User: The target is a DUF4397 domain-containing protein: MQIKKLLPLLLMLFACGKEATIKPPPKAAYLMFYNGAPDFYNAKSMVLVNNQHAGQLAYNDNGRGLIGAYNSSLYQFTDTGDFRIAFSDSTIKAAKITEGIYHFADKKHYTIYLADSLGFYETMYTSDDVNPDPGMAKIRLLHLSPDAGAVSLLLDKSAVKGIQDLHFRGVTDYIPVSPDVKPAIRIMNGDNQLVRKSFPLEAGKCYTMILRGYNNTPDGDVNKTLNLSTIINF

The starting nanobody, numbered sequentially along its chain, is: EVQLVESGGRLVRTGGSLRLSCAASGSISRIDKMGWFRQAPGKEREVVALIYFRTDSTWHADFVKGRFTISRDNAKNTVYLQMNSLKPEDTAVYYCAARLSETYRTYWGQGTQVTVSS

Predicted starting complex, target first:
């Protein structure tokens, strides 16, 4: 089982009497995808890896339903090297709305994002930390809101050092923080609170928090408004 | 296919004014909006202003409201960015973008450098 790829379910590996676990090859990279485009609120984006269909993602979806997902993990393994990653409208399969070329290194984890500036689309990616701290949560912030301005993050009453002055399509390093089952997580622009959310921060987990949507939605669509989401990288 | 050519970027002093132009050519009949984006050193590209071709309505980012104005020449496929009261933090490469209505594909210009000196 040394073949790595984004496998659409290959039932021949499934025919064995034992639980068929598709093992990654010795040399592999690991990919997750995220649709950060509010203008896909009522639609799905198709994800293409080297022009081959790798799944469809609704807005604020990180690919749990992607075909060929490795076991119960959110990451899919693939060959190392340079890959063309494209997003297209699911109704116009031949028409790519944006694409990028990315290098994927051995044993590294990446997330590729669809970013949206009021219907102008771009891709970006992050290298992801999947190495837990047993006593701490690790958090980072990804800024996918094109009109929210520079932001910082507060946990309860305290600013998180290292999550400050973050601009659109910026991402912070992972910052270790104390575990908390019900933190007050606030995204700030200067003294103005933009978003307040709570979700548990567990020891031994790595989180990418995503500021998404529009601070001032041009069409008034409440489904595209500014919000905070969380991906568990580990 | 759409080609976009920006022009007008240069060095200006704080408080000065500058007008950027973006000429669109090629398969331009299906453009449904155009806009200006900027990329400051060490930062990602961000939206500055948009103009919607169907309605001629405009949108401006809060950090430029009252200072920058996007406009369009009705006789030409050219959009402009009038930049007033320039600040050093406006220093960036400014990109024009166009989107096609039927494919949602975004085309980008090569960018024009604006430098605001103190």
């Amino acid at each position: 089982m040394q073949i790595k790829k984004l496998l659409p379910l290959l039932l021949m590996l499934f025919a064995c009497g034992k639980e068929a676990t598709i093992k990654p090859p010795p040399k592999a990279a690991y990919l997750m995808f995220y649709n950060g485009a509010p203008d896909f609120y009522n639609a799905k984006s198709m994800v293409l890896v080297n022009n081959q269909h790798a799944g469809q993602l609704a807005y604020n979806d990180n690919g749990r339903g992607l075909i060929g997902a490795y076991n119960s993990s959110l990451y899919q393994f693939t060959d190392t090297g340079d890959f063309r990653i494209a997003f297209s409208d699911s109704t116009i399969k031949a028409a790519k709305i944006t694409e990028g070329i990315y290098h994927f290194a051995d044993k590294k984890h990446y997330t590729i994002y669809l970013a949206d500036s009021l219907g102008f689309y771009e891709t970006m990616y992050t290298s992801d930390d999947v190495n837990p701290d047993p006593g701490m949560a690790k958090i980072r912030l990804l800024h996918l809101s094109p009109d929210a301005g520079a932001v910082s993050l507060l946990l309860d009453k305290s600013a998180v050092k290292g999550i400050q002055d973050l601009h659109f399509r910026g991402v912070t390093d992972y910052i270790p923080v104390s575990p908390d089952v019900k933190p007050a997580i606030r995204i700030m622009n200067g003294d103005n609170q933009l978003v307040r959310k709570s979700f548990p921060l567990e020891a031994g987990k790595c989180y990418t928090m995503i500021l998404r949507g529009y601070n001032n939605t041009p069409d008034g669509d409440v489904n595209k408004t500014l919000n905070l989401s969380t991906i568990i990288n580990f | 296919e759409v080609q976009l050519v920006e022009s007008g970027g240069r060095l200006v002093r704080t408080g000065g004014s500058l007008r950027l132009s973006c000429a669109a050519s090629g398969s331009i009949s299906r453009i449904d909006k155009m806009g200006w984006f900027r990329q400051a050193p060490g930062k990602e590209r961000e939206v500055v202003a948009l103009i919607y071709f169907r309605t001629d309505s405009t949108w401006h980012a809060d950090f430029v409201k009252g200072r920058f104005t996007i406009s369009r020449d009705n006789a030409k496929n050219t959009v402009y960015l009038q930049m007033n009261s320039l600040k050093p933090e406006d220093t960036a490469v400014y990109y024009c973008a166009a989107r096609l209505s039927e494919t949602y594909r975004t085309y980008w210009g090569q960018g024009t450098q604006v430098t605001v000196s103190s």

Reply: All structures and binding effects here are computed rather than measured, so they may be mistaken.

User: What does K33Y, in the binder's CDR1, do?

Reply: It is predicted to be severely damaging. In the template, the best design so far, Lys33 hydrogen bonds to the backbone of target Leu118 and lies against target Gly119 and Phe120. With tyrosine, no reliable binding arrangement emerges. A rigid ring may be unable to reach that backbone as the flexible lysine does. Lys33 stays.

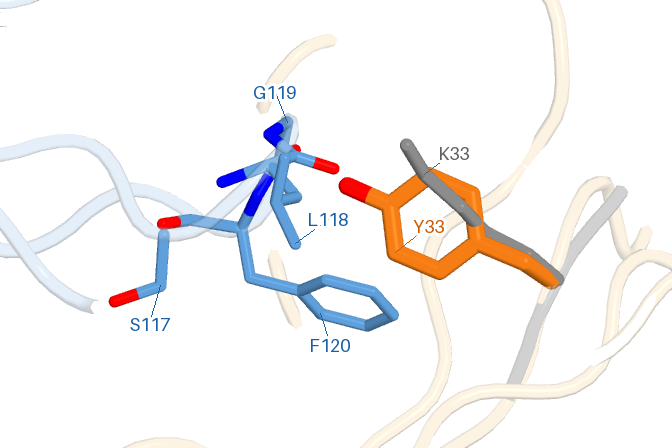
K33Y is laid onto the template's pose, with the old side chain gray, the new one orange, and target Ser117, Leu118, Gly119 and Phe120 blue. Throughout, dashed lines are the polar contacts of just the one model drawn; the discussion ignores those that don't recur across predictions.

User: How about Y104N in CDR3?

Reply: Predicted binding is essentially unchanged. Binder Tyr104 rests against target Asp89 and Ile97, whereas the smaller asparagine only grazes these and target Tyr121. A salt bridge appears between binder Arg105 and target Glu99, perhaps offsetting the lost packing. The mutation is not carried forward.

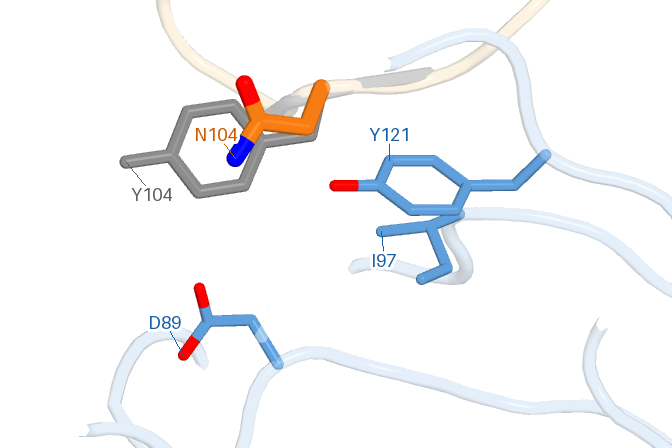
Y104N is shown with target Asp89, Ile97 and Tyr121.

User: What happens with W59I in CDR2?

Reply: This variant is predicted to bind much more weakly, so Trp59 remains. The tryptophan contacts target Leu118 and Pro218, and with isoleucine the binder cannot be placed with confidence. A compact, branched side chain probably cannot span the surface that the broad indole ring covers.

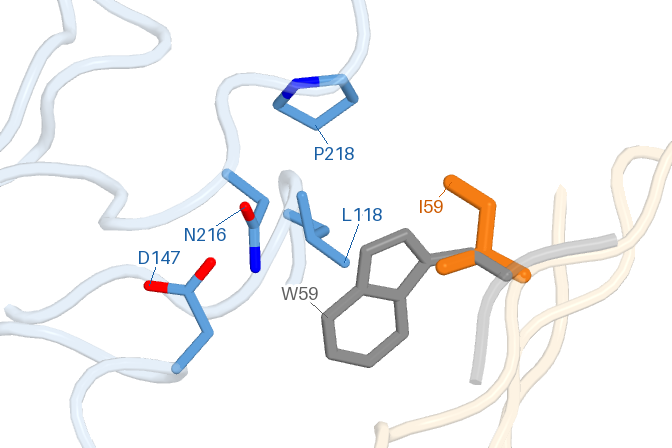
W59I appears beside target Leu118, Asp147, Asn216 and Pro218.

User: And G35L, in CDR1?

Reply: Predicted binding is sharply reduced. Binder Gly35 makes only glancing contact with target Phe120, and the leucine variant has no dependable modelled complex. Glycine's lack of a side chain may leave room that the target's ring or neighboring binder residues need. The template keeps it.

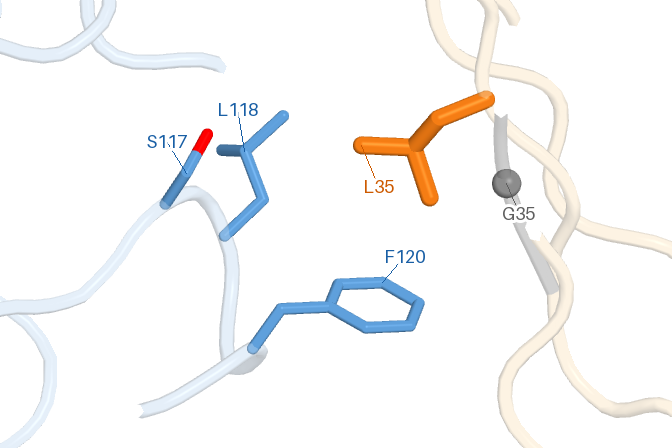
G35L is drawn with target Ser117, Leu118 and Phe120.

User: How does A98Y in CDR3 fare?

Reply: It is predicted to be tolerated, with no clear gain, and the template stands. Alanine and tyrosine alike only brush target Phe120, suggesting that the added bulk stays out of the interface. Elsewhere, binder Arg99 picks up contact with target Gly119 as Lys33 loses it, and binder Arg105 settles against target Lys96 and Ile97.

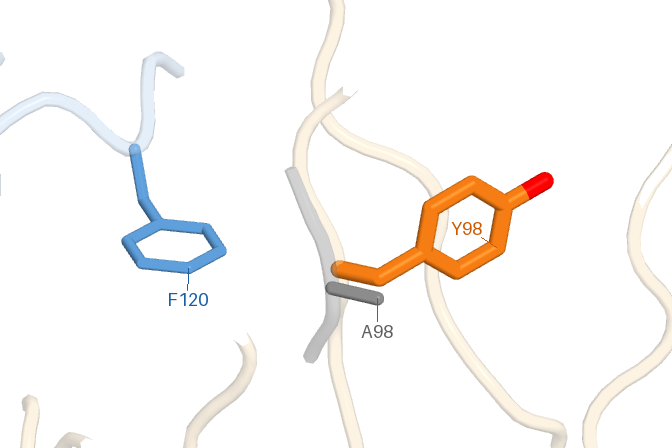
A98Y is shown near target Phe120.

User: What does the CDR1 mutation M34F change?

Reply: It leaves predicted binding about the same and is not kept. Neither methionine nor phenylalanine has more than marginal contact with target Phe120. Binder Lys33 loses its packing against target Gly119, and binder Thr106 its hydrogen bond to the backbone of target Tyr121, without an evident cost.

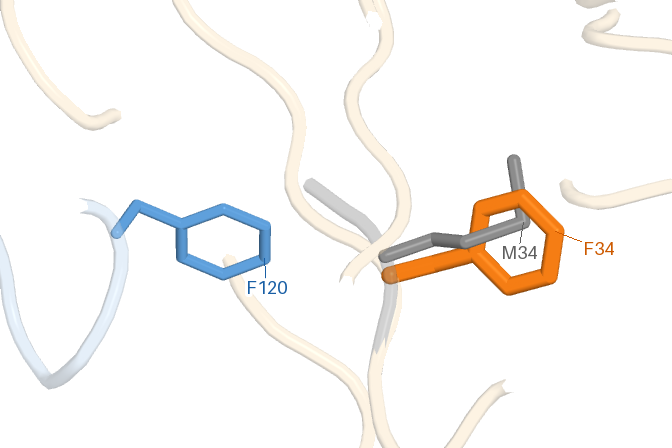
M34F appears with target Phe120.

User: What about R99E in CDR3?

Reply: This step is predicted to be highly damaging. Binder Arg99 donates a hydrogen bond to the backbone of target Gly119 and leans on target Phe120. The glutamate variant yields no trustworthy placement. Glutamate is shorter, oppositely charged and unable to donate that bond, any of which could contribute. Arg99 is retained.

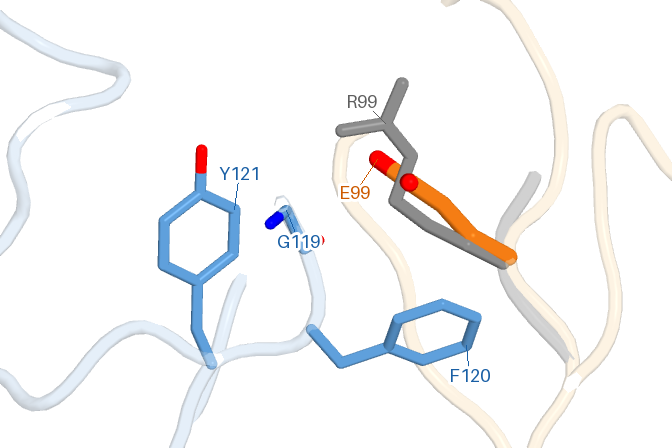
R99E is overlaid on the template's pose beside target Gly119, Phe120 and Tyr121.

User: Back in CDR2, how does W59S compare with the template?

Reply: Predicted binding is greatly reduced, and the mutation is dropped. As with isoleucine, no convincing complex is found. Small, polar serine offers little to replace the tryptophan's packing on target Leu118 and Pro218. Since a hydrophobic and a polar replacement both fare badly, the ring's size and shape seem to matter.

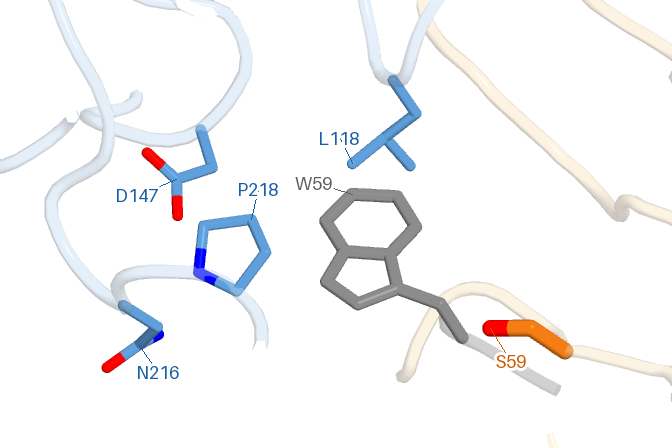
W59S is drawn among target Leu118, Asp147, Asn216 and Pro218.

User: What is the effect of T106M in CDR3?

Reply: The variant is predicted to bind more weakly, so Thr106 stays. Threonine touches target Phe120 and hydrogen bonds to the backbone of target Tyr121. Methionine packs against both but has no hydroxyl for that bond. Binder Lys33 and Trp108 also lose contact with target Gly119 and Glu122, respectively. New hydrogen bonds, from binder Trp59 to the backbone of target Asn216 and from binder Asp62 to target Asn215, do not appear to compensate. M34F loses the same Tyr121 bond without penalty, so methionine's bulk or the lost Trp108 contact may be part of the cause.

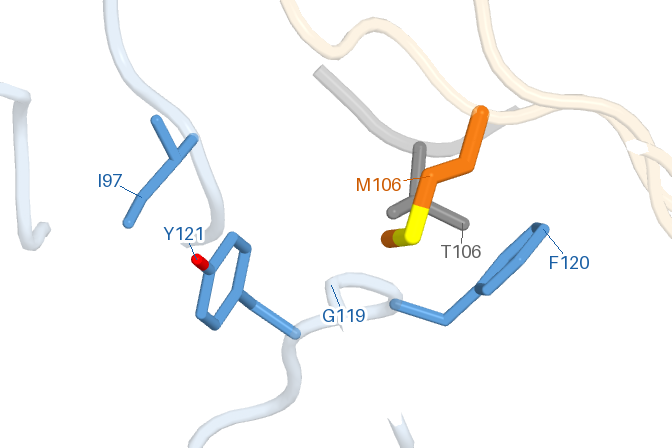
T106M is shown with target Ile97, Gly119, Phe120 and Tyr121.

User: And Y104R, in the same loop?

Reply: Predicted binding is improved, and this variant becomes the template. Arginine keeps tyrosine's packing on target Asp89 and Ile97 and extends it to target Phe40 and Tyr121. It also forms a salt bridge with Asp89 and hydrogen bonds to Tyr121 and the backbone of target Asp39. A long side chain with a positive tip rich in donors seems well matched to this partly acidic, partly hydrophobic patch.

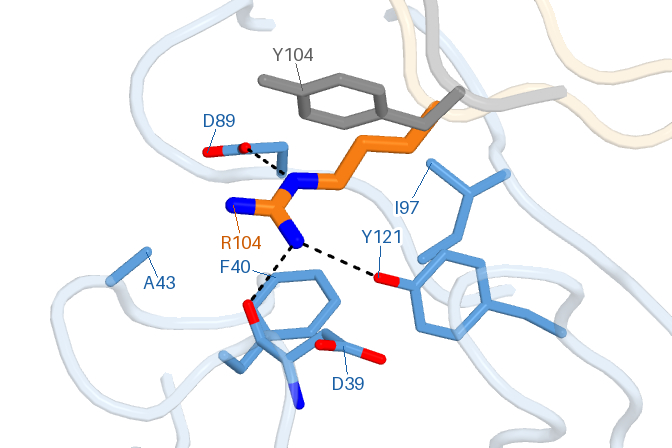
Y104R appears among target Asp39, Phe40, Asp89, Ile97 and Tyr121.

User: What does K33R in CDR1 do on that template?

Reply: It is predicted to be advantageous and is carried forward alongside Y104R. Like the lysine it replaces, Arg33 hydrogen bonds to the backbone of target Leu118 and rests on target Phe120. Binder Arg99 gains packing on target Gly119, but that also happens with A98Y without benefit, so the contacts do not clearly explain the gain.

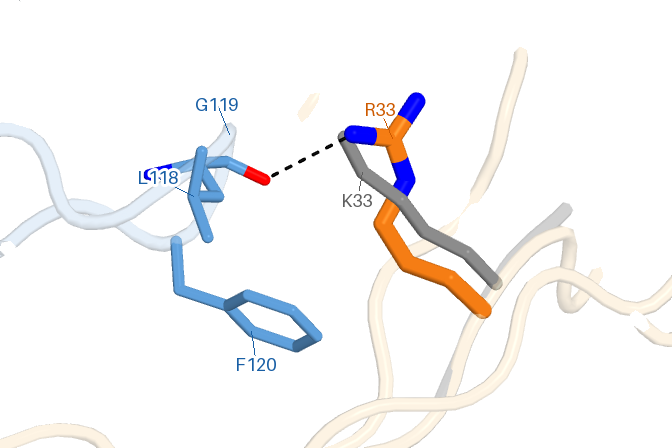
K33R is drawn beside target Leu118, Gly119 and Phe120.

User: How does R33Y compare at that position?

Reply: The nanobody is predicted to bind far more weakly, and Arg33 stays. Where arginine engages target Leu118 and Phe120, tyrosine again leaves the binder without a credible placement. Together, the variants suggest that this site calls for a flexible, positively charged hydrogen bond donor.

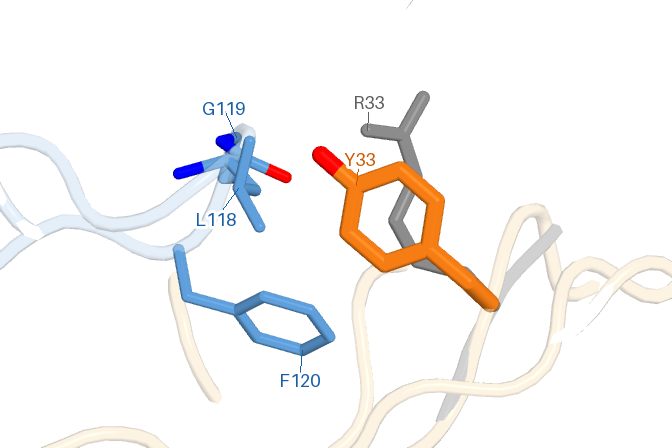
R33Y is laid onto the template's pose with target Leu118, Gly119 and Phe120.

User: What follows from R104D in CDR3?

Reply: A large reduction in binding is predicted, so the template keeps Arg104. Arginine's salt bridge, hydrogen bonds and packing disappear, and aspartate puts a negative charge close to target Asp89. Repulsion probably adds to the cost of the lost contacts. That fits the series here, in which neutral tyrosine and asparagine fare alike and positive arginine does better.

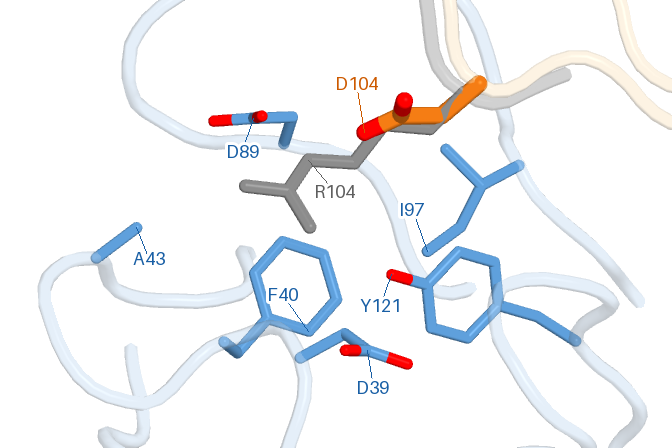
R104D is shown among target Asp39, Phe40, Asp89, Ile97 and Tyr121.

User: How about L50V in CDR2?

Reply: This variant is predicted to bind more tightly and becomes the template. Valine touches target Leu118 and Phe120 just as leucine does, while binder Trp59 regains the contact with target Pro218 seen in the starting design. The smaller hydrophobic side chain may let this surface settle more closely.

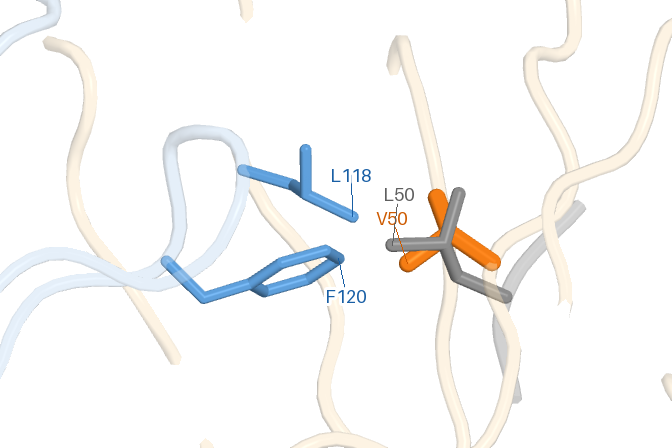
L50V appears with target Leu118 and Phe120.

User: Which design ranks best overall?

Reply: The one carrying K33R/L50V/Y104R, which has a confidently modelled interface and is predicted to bind much more tightly than the start. Its sequence is: EVQLVESGGRLVRTGGSLRLSCAASGSISRIDRMGWFRQAPGKEREVVAVIYFRTDSTWHADFVKGRFTISRDNAKNTVYLQMNSLKPEDTAVYYCAARLSETRRTYWGQGTQVTVSS

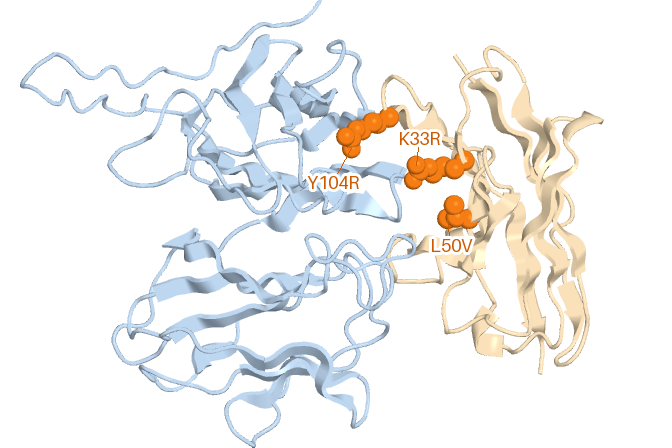
The whole final complex shows the target in pale blue and the binder in pale orange, with the side chains changed by K33R/L50V/Y104R as orange spheres.

User: What does this target want from a binder?

Reply: The predictions favor a close fit around target Ser117 through Glu122, especially Leu118 and Phe120. On the binder, that means arginines at 33 and 99 to hydrogen bond to the target backbone, a compact hydrophobic valine at 50, a broad tryptophan at 59 and a small, hydroxyl-bearing threonine at 106. Arginine is also favored at 104, where it pairs with target Asp89. Binder framework residues Phe37, Val47 and Trp108 add packing, and Glu44 and Arg45 form salt bridges with target Arg169 and Glu122, though no step tests them.

Aromatic rings at binder positions 34 and 98 are predicted to be tolerated but bring no gain. The predictions argue against tyrosine at 33, bulk in place of Gly35, smaller side chains at 59, methionine at 106, and negative charge at 99 or 104.